# Editing a minibinder against a phage tail terminator

The target is a tail terminator protein from Caudoviricetes, the tailed bacteriophages.

Target sequence: MSAKSVRQAIADYLRPTQGISKMFRDEPWIVTSEAWTQPDGLPGTVAYVHIDREAETRYALAGANPFGIGKALEYMVSIVVLYQYDIPDQPDDKDSWVDGLDELLDALKARVRADPTLGTGPGGVIWQAGEGGHMGGPDLEVQRDLPKLHHGKVLSWNALQFKVTEMVGTDA

Starting minibinder: MARVVLSENEDGNYIADIEVLGEDEKEVLQSLRFEFEKSEFGDFVEYLEEIRRKPAKDGRIEIEVV

This is the structural model for those sequences.
Amino acid sequence: MSAKSVRQAIADYLRPTQGISKMFRDEPWIVTSEAWTQPDGLPGTVAYVHIDREAETRYALAGANPFGIGKALEYMVSIVVLYQYDIPDQPDDKDSWVDGLDELLDALKARVRADPTLGTGPGGVIWQAGEGGHMGGPDLEVQRDLPKLHHGKVLSWNALQFKVTEMVGTDA
Amino acid sequence: MARVVLSENEDGNYIADIEVLGEDEKEVLQSLRFEFEKSEFGDFVEYLEEIRRKPAKDGRIEIEVV
């Protein structure tokens, strides 16, 4: 796959996450008011996919390529989450505005765990979970930022970060 | 109901505390705090106007400068 196709596939796979109103394939330069609203009219979250780094490692293949050359394409991916802080429609006994953000980030992590191919299938990419031998777990990182005033909204920039790998045969 | 409390920090920036109050208006159920530069006050007013347009039960906003 190309890097463009990887961004698109990850965006498509993560777009259904509850609370996401718009998932861009890369950082948008214009975000319309419709992007901040869910289909039911409730406030939404804007997110985008960013590839922070790409790496290609070439190696010999056993039996997969008659010329014995393959490659591993590694993509370091950030899902950037622009969480908007708005007044709840009904107050409850929650004591933090962050509860909605916690739930959204947990849902995104759960989608990555649920299909490590991120919707690309057997010939696509695979989430590079830690290789801990007998006890390796998922390698997911979350970064959070404090709320900031930004163009008439109060937003926080958050990121879910992980690596994906594509194994390909090559004739070059 | 929501209450907006503004204060000023040592650096001369505004600190906004947006408080969601219970039905008896005595208990703070949630609060949101953020800091912004005085030059960004227009953006802050725009934010308040946007959240005021939502179908909040009370819709009332109080501003206190501390």

The site spans two stretches of the target, one running from Y85 past I87 and P91 to W97, the other from L146 to V154. The starting binder meets them mainly with its third strand and its helix. Nothing here is measured experimentally: all structures and binding effects are computed predictions. Each mutant is made from, and compared with, the best design so far, called the template.

1. Tighter or looser binding after I51H? Neither, really, in the prediction. The binder's helix residue I51 rests against the target's I87. Histidine keeps that contact and adds a hydrogen bond to the I87 backbone, but the binder's K54 stops packing against the target's D86. Gains and losses may cancel, and the template stays.

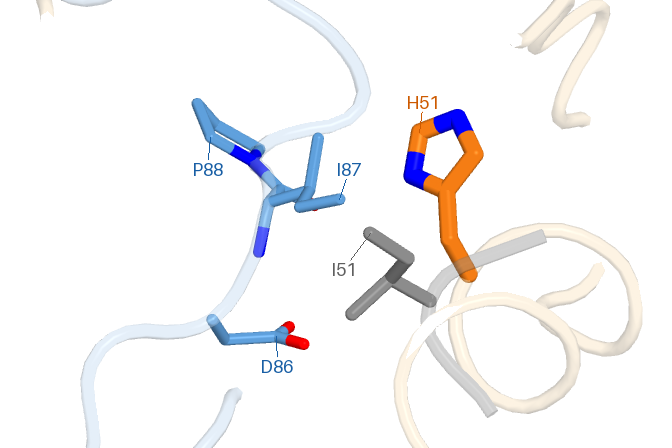
I51H beside the target's D86, I87 and P88, with the old side chain gray, the new one orange and target residues blue. These views use one predicted model apiece and draw its polar contacts as dashes; some don't hold up in repeat predictions, and the text doesn't count them.

2. Is binding to the target diminished in the F34Y mutant? Yes, it is predicted to be. F34, on the binder's third strand, lies against the target's P147, L149 and V154. With tyrosine, the binder cannot be placed reliably. A hydroxyl probably fits poorly among these nonpolar side chains.

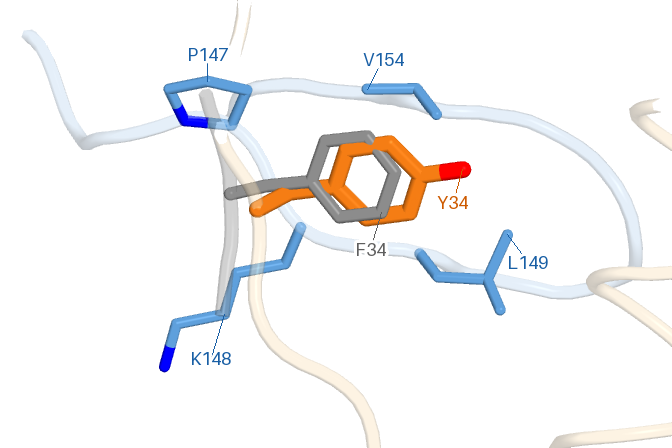
F34Y with the target's P147, K148, L149 and V154.

3. In which direction does F34D push binding? Steeply downward, by prediction. Aspartate replaces the ring that covers the target's P147, L149 and V154 with a short, charged group, and no trustworthy complex emerges. The patch likely needs a partner that is both large and greasy.

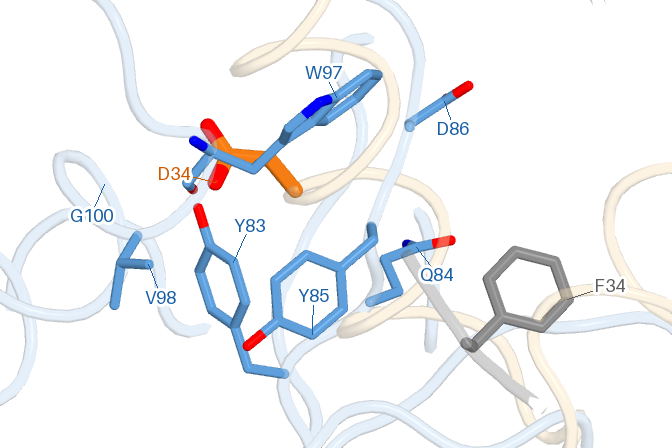
The F34D mutant laid onto the template's pose, with target residues including Y83, Y85 and W97.

4. Would you keep the V20F mutant or drop it? Either way; predicted binding hardly shifts. On the binder's second strand, valine touches the target's P91 and W97, while phenylalanine touches only W97. Elsewhere, the third strand gains contacts and the helix loses some. The larger side chain seems tolerated, but it is not carried forward.

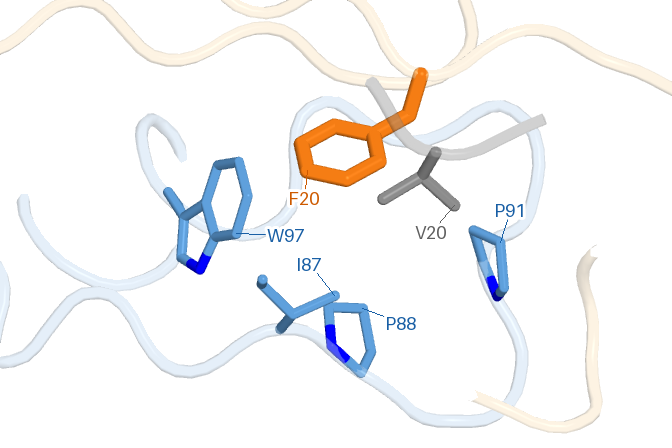
V20F with the target's I87, P88, P91 and W97.

5. Does L29M make binding tighter or looser? Neither, as modelled. Leucine on the binder's third strand meets the target's P91, and the longer methionine reaches D92 too. A nonpolar chain presumably gains little from an acidic neighbor, and the template keeps L29.

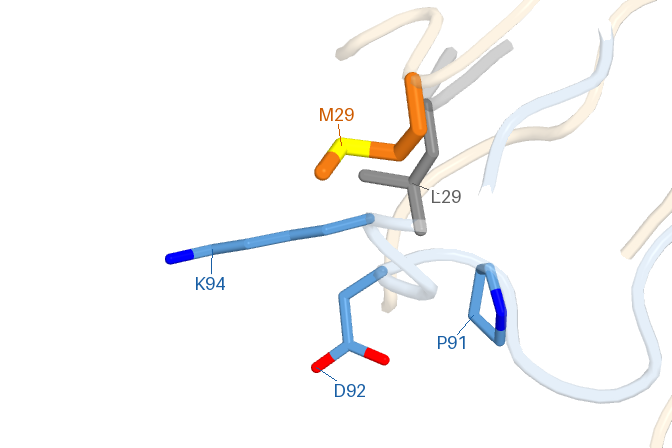
L29M near the target's P91, D92 and K94.

6. Is binding diminished in the E40V mutant? Yes, the prediction is weaker. E40 sits in a binder loop and only grazes the target's L149, yet with valine the binding arrangement becomes uncertain. So faint a contact does not explain the loss, though glutamate's charge or reach may matter.

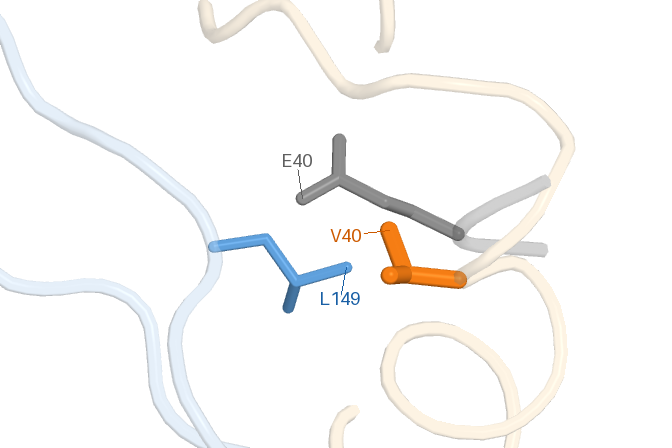
E40V next to the target's L149.

7. Which way does F44V push binding? Far downward, in the calculation. F44, in the binder's helix, merely brushes the target's L149, but the valine mutant finds no dependable position on the target. The ring may support the binder's own fold, where a small valine would leave a gap.

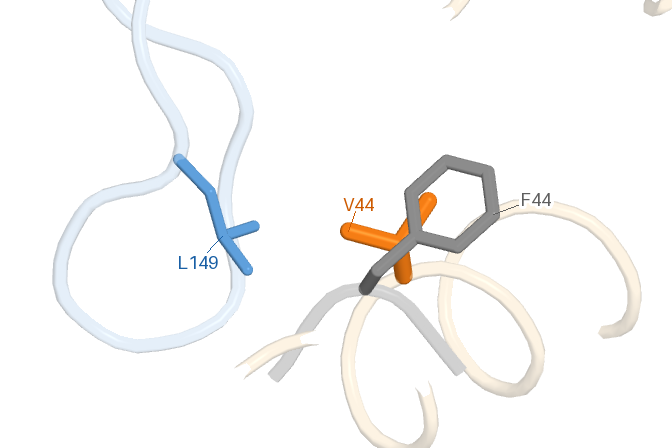
F44V next to the target's L149.

8. Would you keep P55L or drop it? Keep it; predicted binding improves greatly. Proline, late in the binder's helix, makes only glancing contact with the target's D89. Leucine nestles among the target's I87, P88, Q90, P91 and W97, and the binder's R33 and E35 now meet the target's L146, although a few other contacts lapse. Leucine plausibly fills a largely nonpolar hollow, and it also suits a helix better than proline does. This mutant becomes the template.

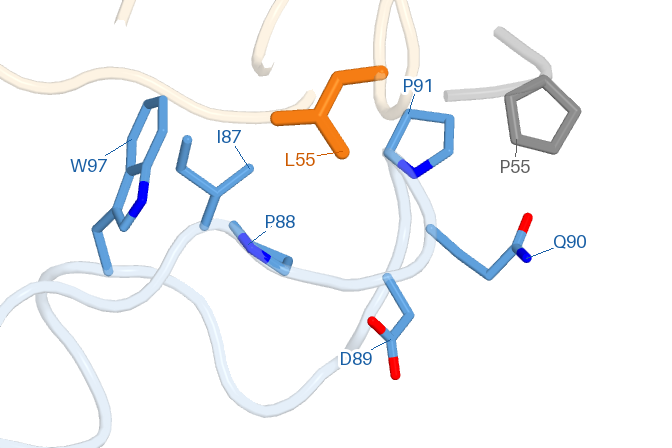
P55L, with the old binder laid onto the new pose, among the target's I87, P88, D89, Q90, P91 and W97.

9. Tighter or looser after E23D? Neither, by the prediction. Both acids sit in a binder loop without lasting target contact, so shortening the side chain may matter little. Some contacts fade elsewhere, including a hydrogen bond that the template makes from E40 to the target's H150. The edit is left behind.

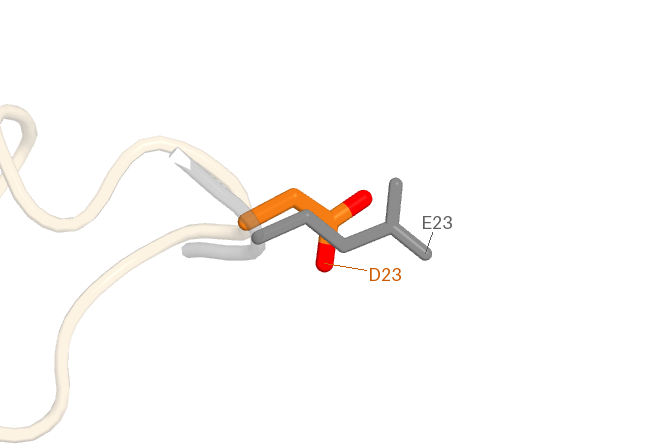
E23D, with no target residue close enough to draw.

10. Is binding diminished in the A56L mutant? No; it is predicted to be enhanced. Neither alanine nor leucine at this helix position touches the target consistently. Elsewhere, the binder's Q30 trades a hydrogen bond to the target's P91 backbone for one to the V98 backbone, while the binder's L29 and E35 lose some packing. The benefit looks indirect, perhaps a change in how the helix settles. The template now carries P55L and A56L.

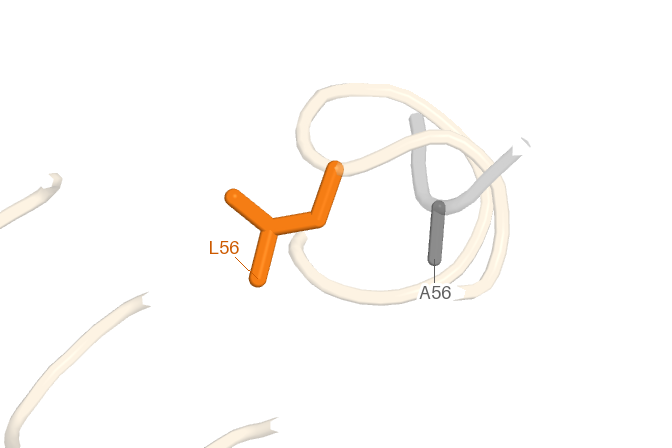
A56L, with no target residue near enough to show.

11. In which direction does I18W push binding? Sharply downward, as computed. Isoleucine on the binder's second strand fits against the target's W97, whereas tryptophan scarcely reaches it. The binder's V20 also loses W97, and its Q30 and Y47 lose hydrogen bonds to the target's backbone. The bulky ring probably disturbs a close fit.

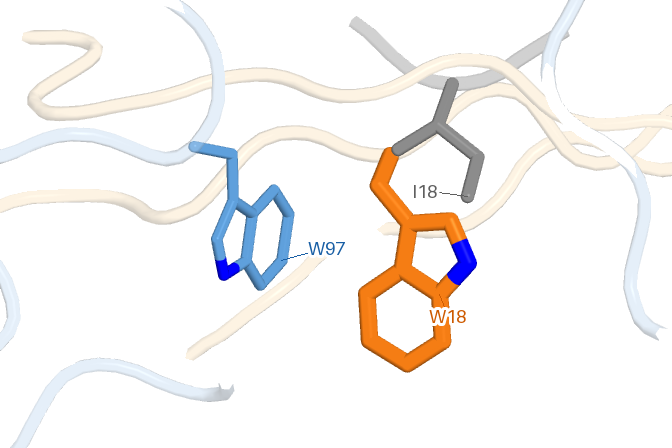
I18W beside the target's W97.

12. Would you keep E40R or drop it? Drop it; predicted binding suffers badly. In this template, the binder's E40 hydrogen-bonds to the target's H150. Arginine loses that bond and only skims the target's H151. The binder shifts, and its D43 parts from the target's G152. Together with E40V, this suggests that these histidines prefer an acidic neighbor.

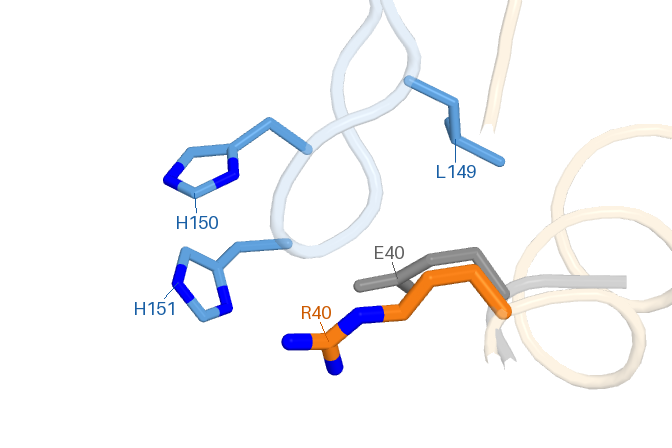
E40R with the target's L149, H150 and H151.

13. Tighter or looser binding after F34H? Much looser, in the prediction. Histidine keeps a flat ring at the binder position facing the target's P147, L149 and V154, but it is smaller and more polar, and the complex can no longer be modelled with confidence. As with tyrosine, being aromatic is apparently not enough.

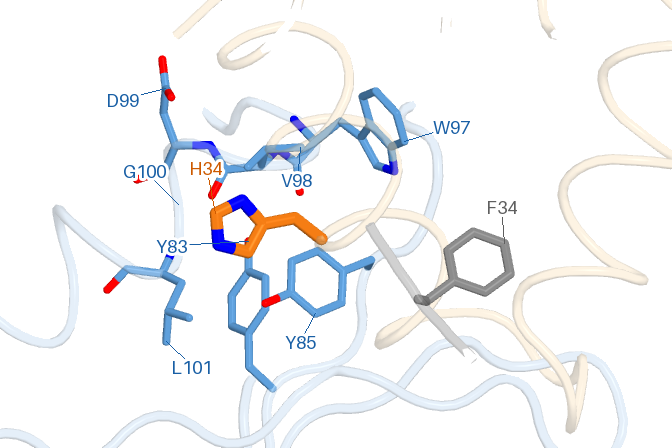
The F34H mutant laid onto the template's pose, with target residues including Y83, Y85, W97 and V98.

14. Is binding diminished in the F44W mutant? Yes, and the predicted drop is large. Tryptophan presses against the target's L149 more fully than phenylalanine does, but the binder loses hydrogen bonds from Q30 to the target's V98 and from Y47 to its W97. Since both valine and tryptophan fare badly, this helix position may need a closely matched size.

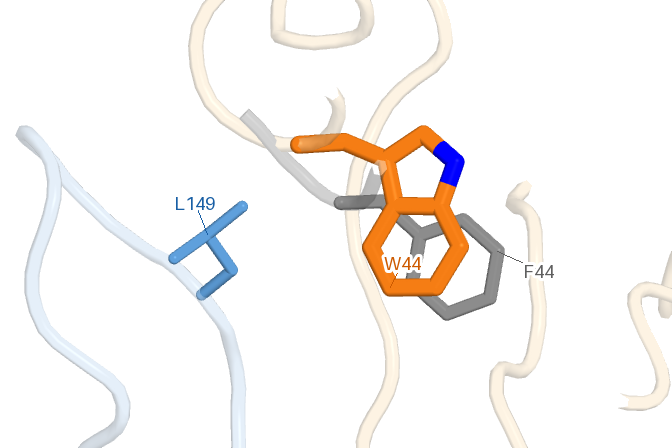
F44W beside the target's L149.

15. Where does R33E push binding? Downward, according to the calculation. Arginine and glutamate on the binder's third strand both lean against the target's L146, so the contacts offer no explanation. Reversing the charge may be unfavorable near the target's acidic residues, but that is a guess.

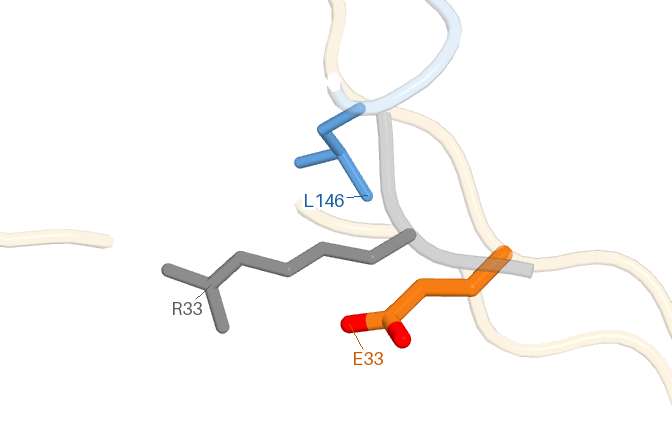
R33E beside the target's L146.

16. Would you keep D43K or drop it? Drop it; modelled binding suffers. Aspartate in the binder's helix touches the target's G152 and hydrogen-bonds to its backbone. Lysine keeps the touch but loses the bond, and the binder's E40 lets go of the target's H150. A short hydrogen-bond acceptor seems to suit this turn better than a long, positive donor.

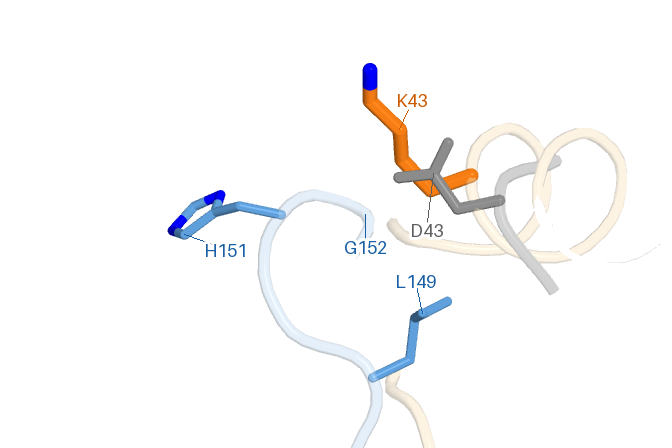
D43K with the target's L149, H151 and G152.

17. Tighter or looser after E40T? Far looser, as predicted. Threonine is polar, but it holds no stable target contact, so the binder's hydrogen bond to the target's H150 disappears, along with the one from its D43 to the target's G152. Like valine, threonine lacks both the length and the negative charge of glutamate, and either could matter.

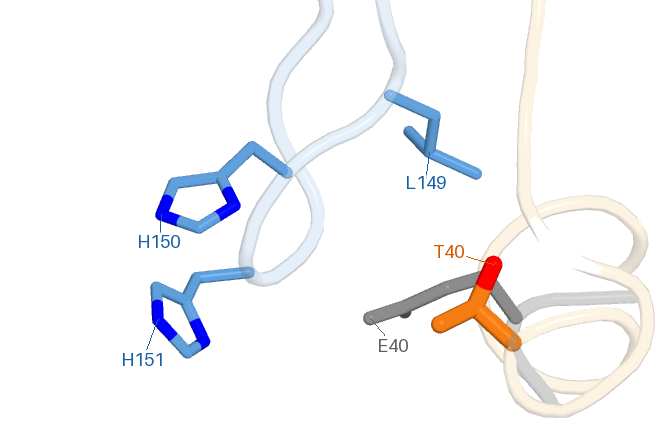
E40T with the target's L149, H150 and H151.

The best design carries P55L and A56L. It is predicted to bind far better than the starting design, and its interface is modelled with confidence.

Final sequence: MARVVLSENEDGNYIADIEVLGEDEKEVLQSLRFEFEKSEFGDFVEYLEEIRRKLLKDGRIEIEVV

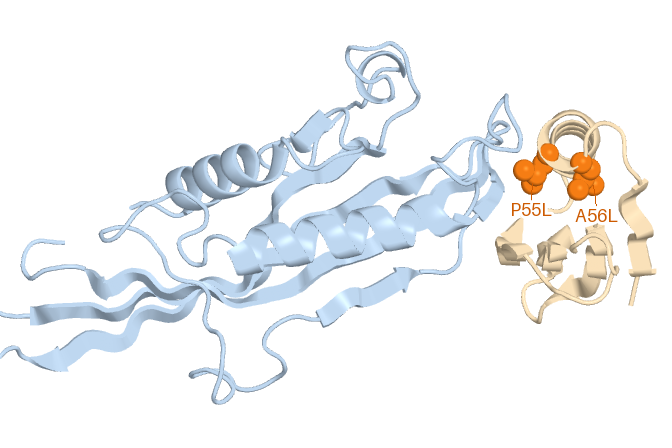
The final complex, with the target pale blue, the binder pale orange and the changed side chains as orange spheres.

What does this target want from a binder? The predictions favor nonpolar cover for two patches. Around the target's I87 and W97, the binder supplies I18, V20, L32, Y47, I51 and L55. Leucine at 55 brings the largest predicted gain, although in the final model its packing centers on W97 alone. Leucine at 56 appears to help indirectly. On the target's P147, L149 and V154, phenylalanine at binder position 34 is favored over every more polar replacement tried.

Polar contacts complete the predicted interface. The binder's E35 pairs backbone to backbone with the target's P147 and L149. Its Q30 and Y47 hydrogen-bond to the target's stretch from Y85 to V98, and its K54 forms a salt bridge with the target's D89. Facing the target's H150 to G152 turn, the predictions favor acids, with glutamate at binder position 40 and aspartate at 43.

The predictions argue against tryptophan at binder position 18, a smaller or larger replacement for F44, glutamate at 33, and positive charge at 40 or 43. Positions 20, 23, 29 and 51 tolerate the edits tried, and the extra contacts made by histidine at 51 or methionine at 29 bring no clear predicted gain.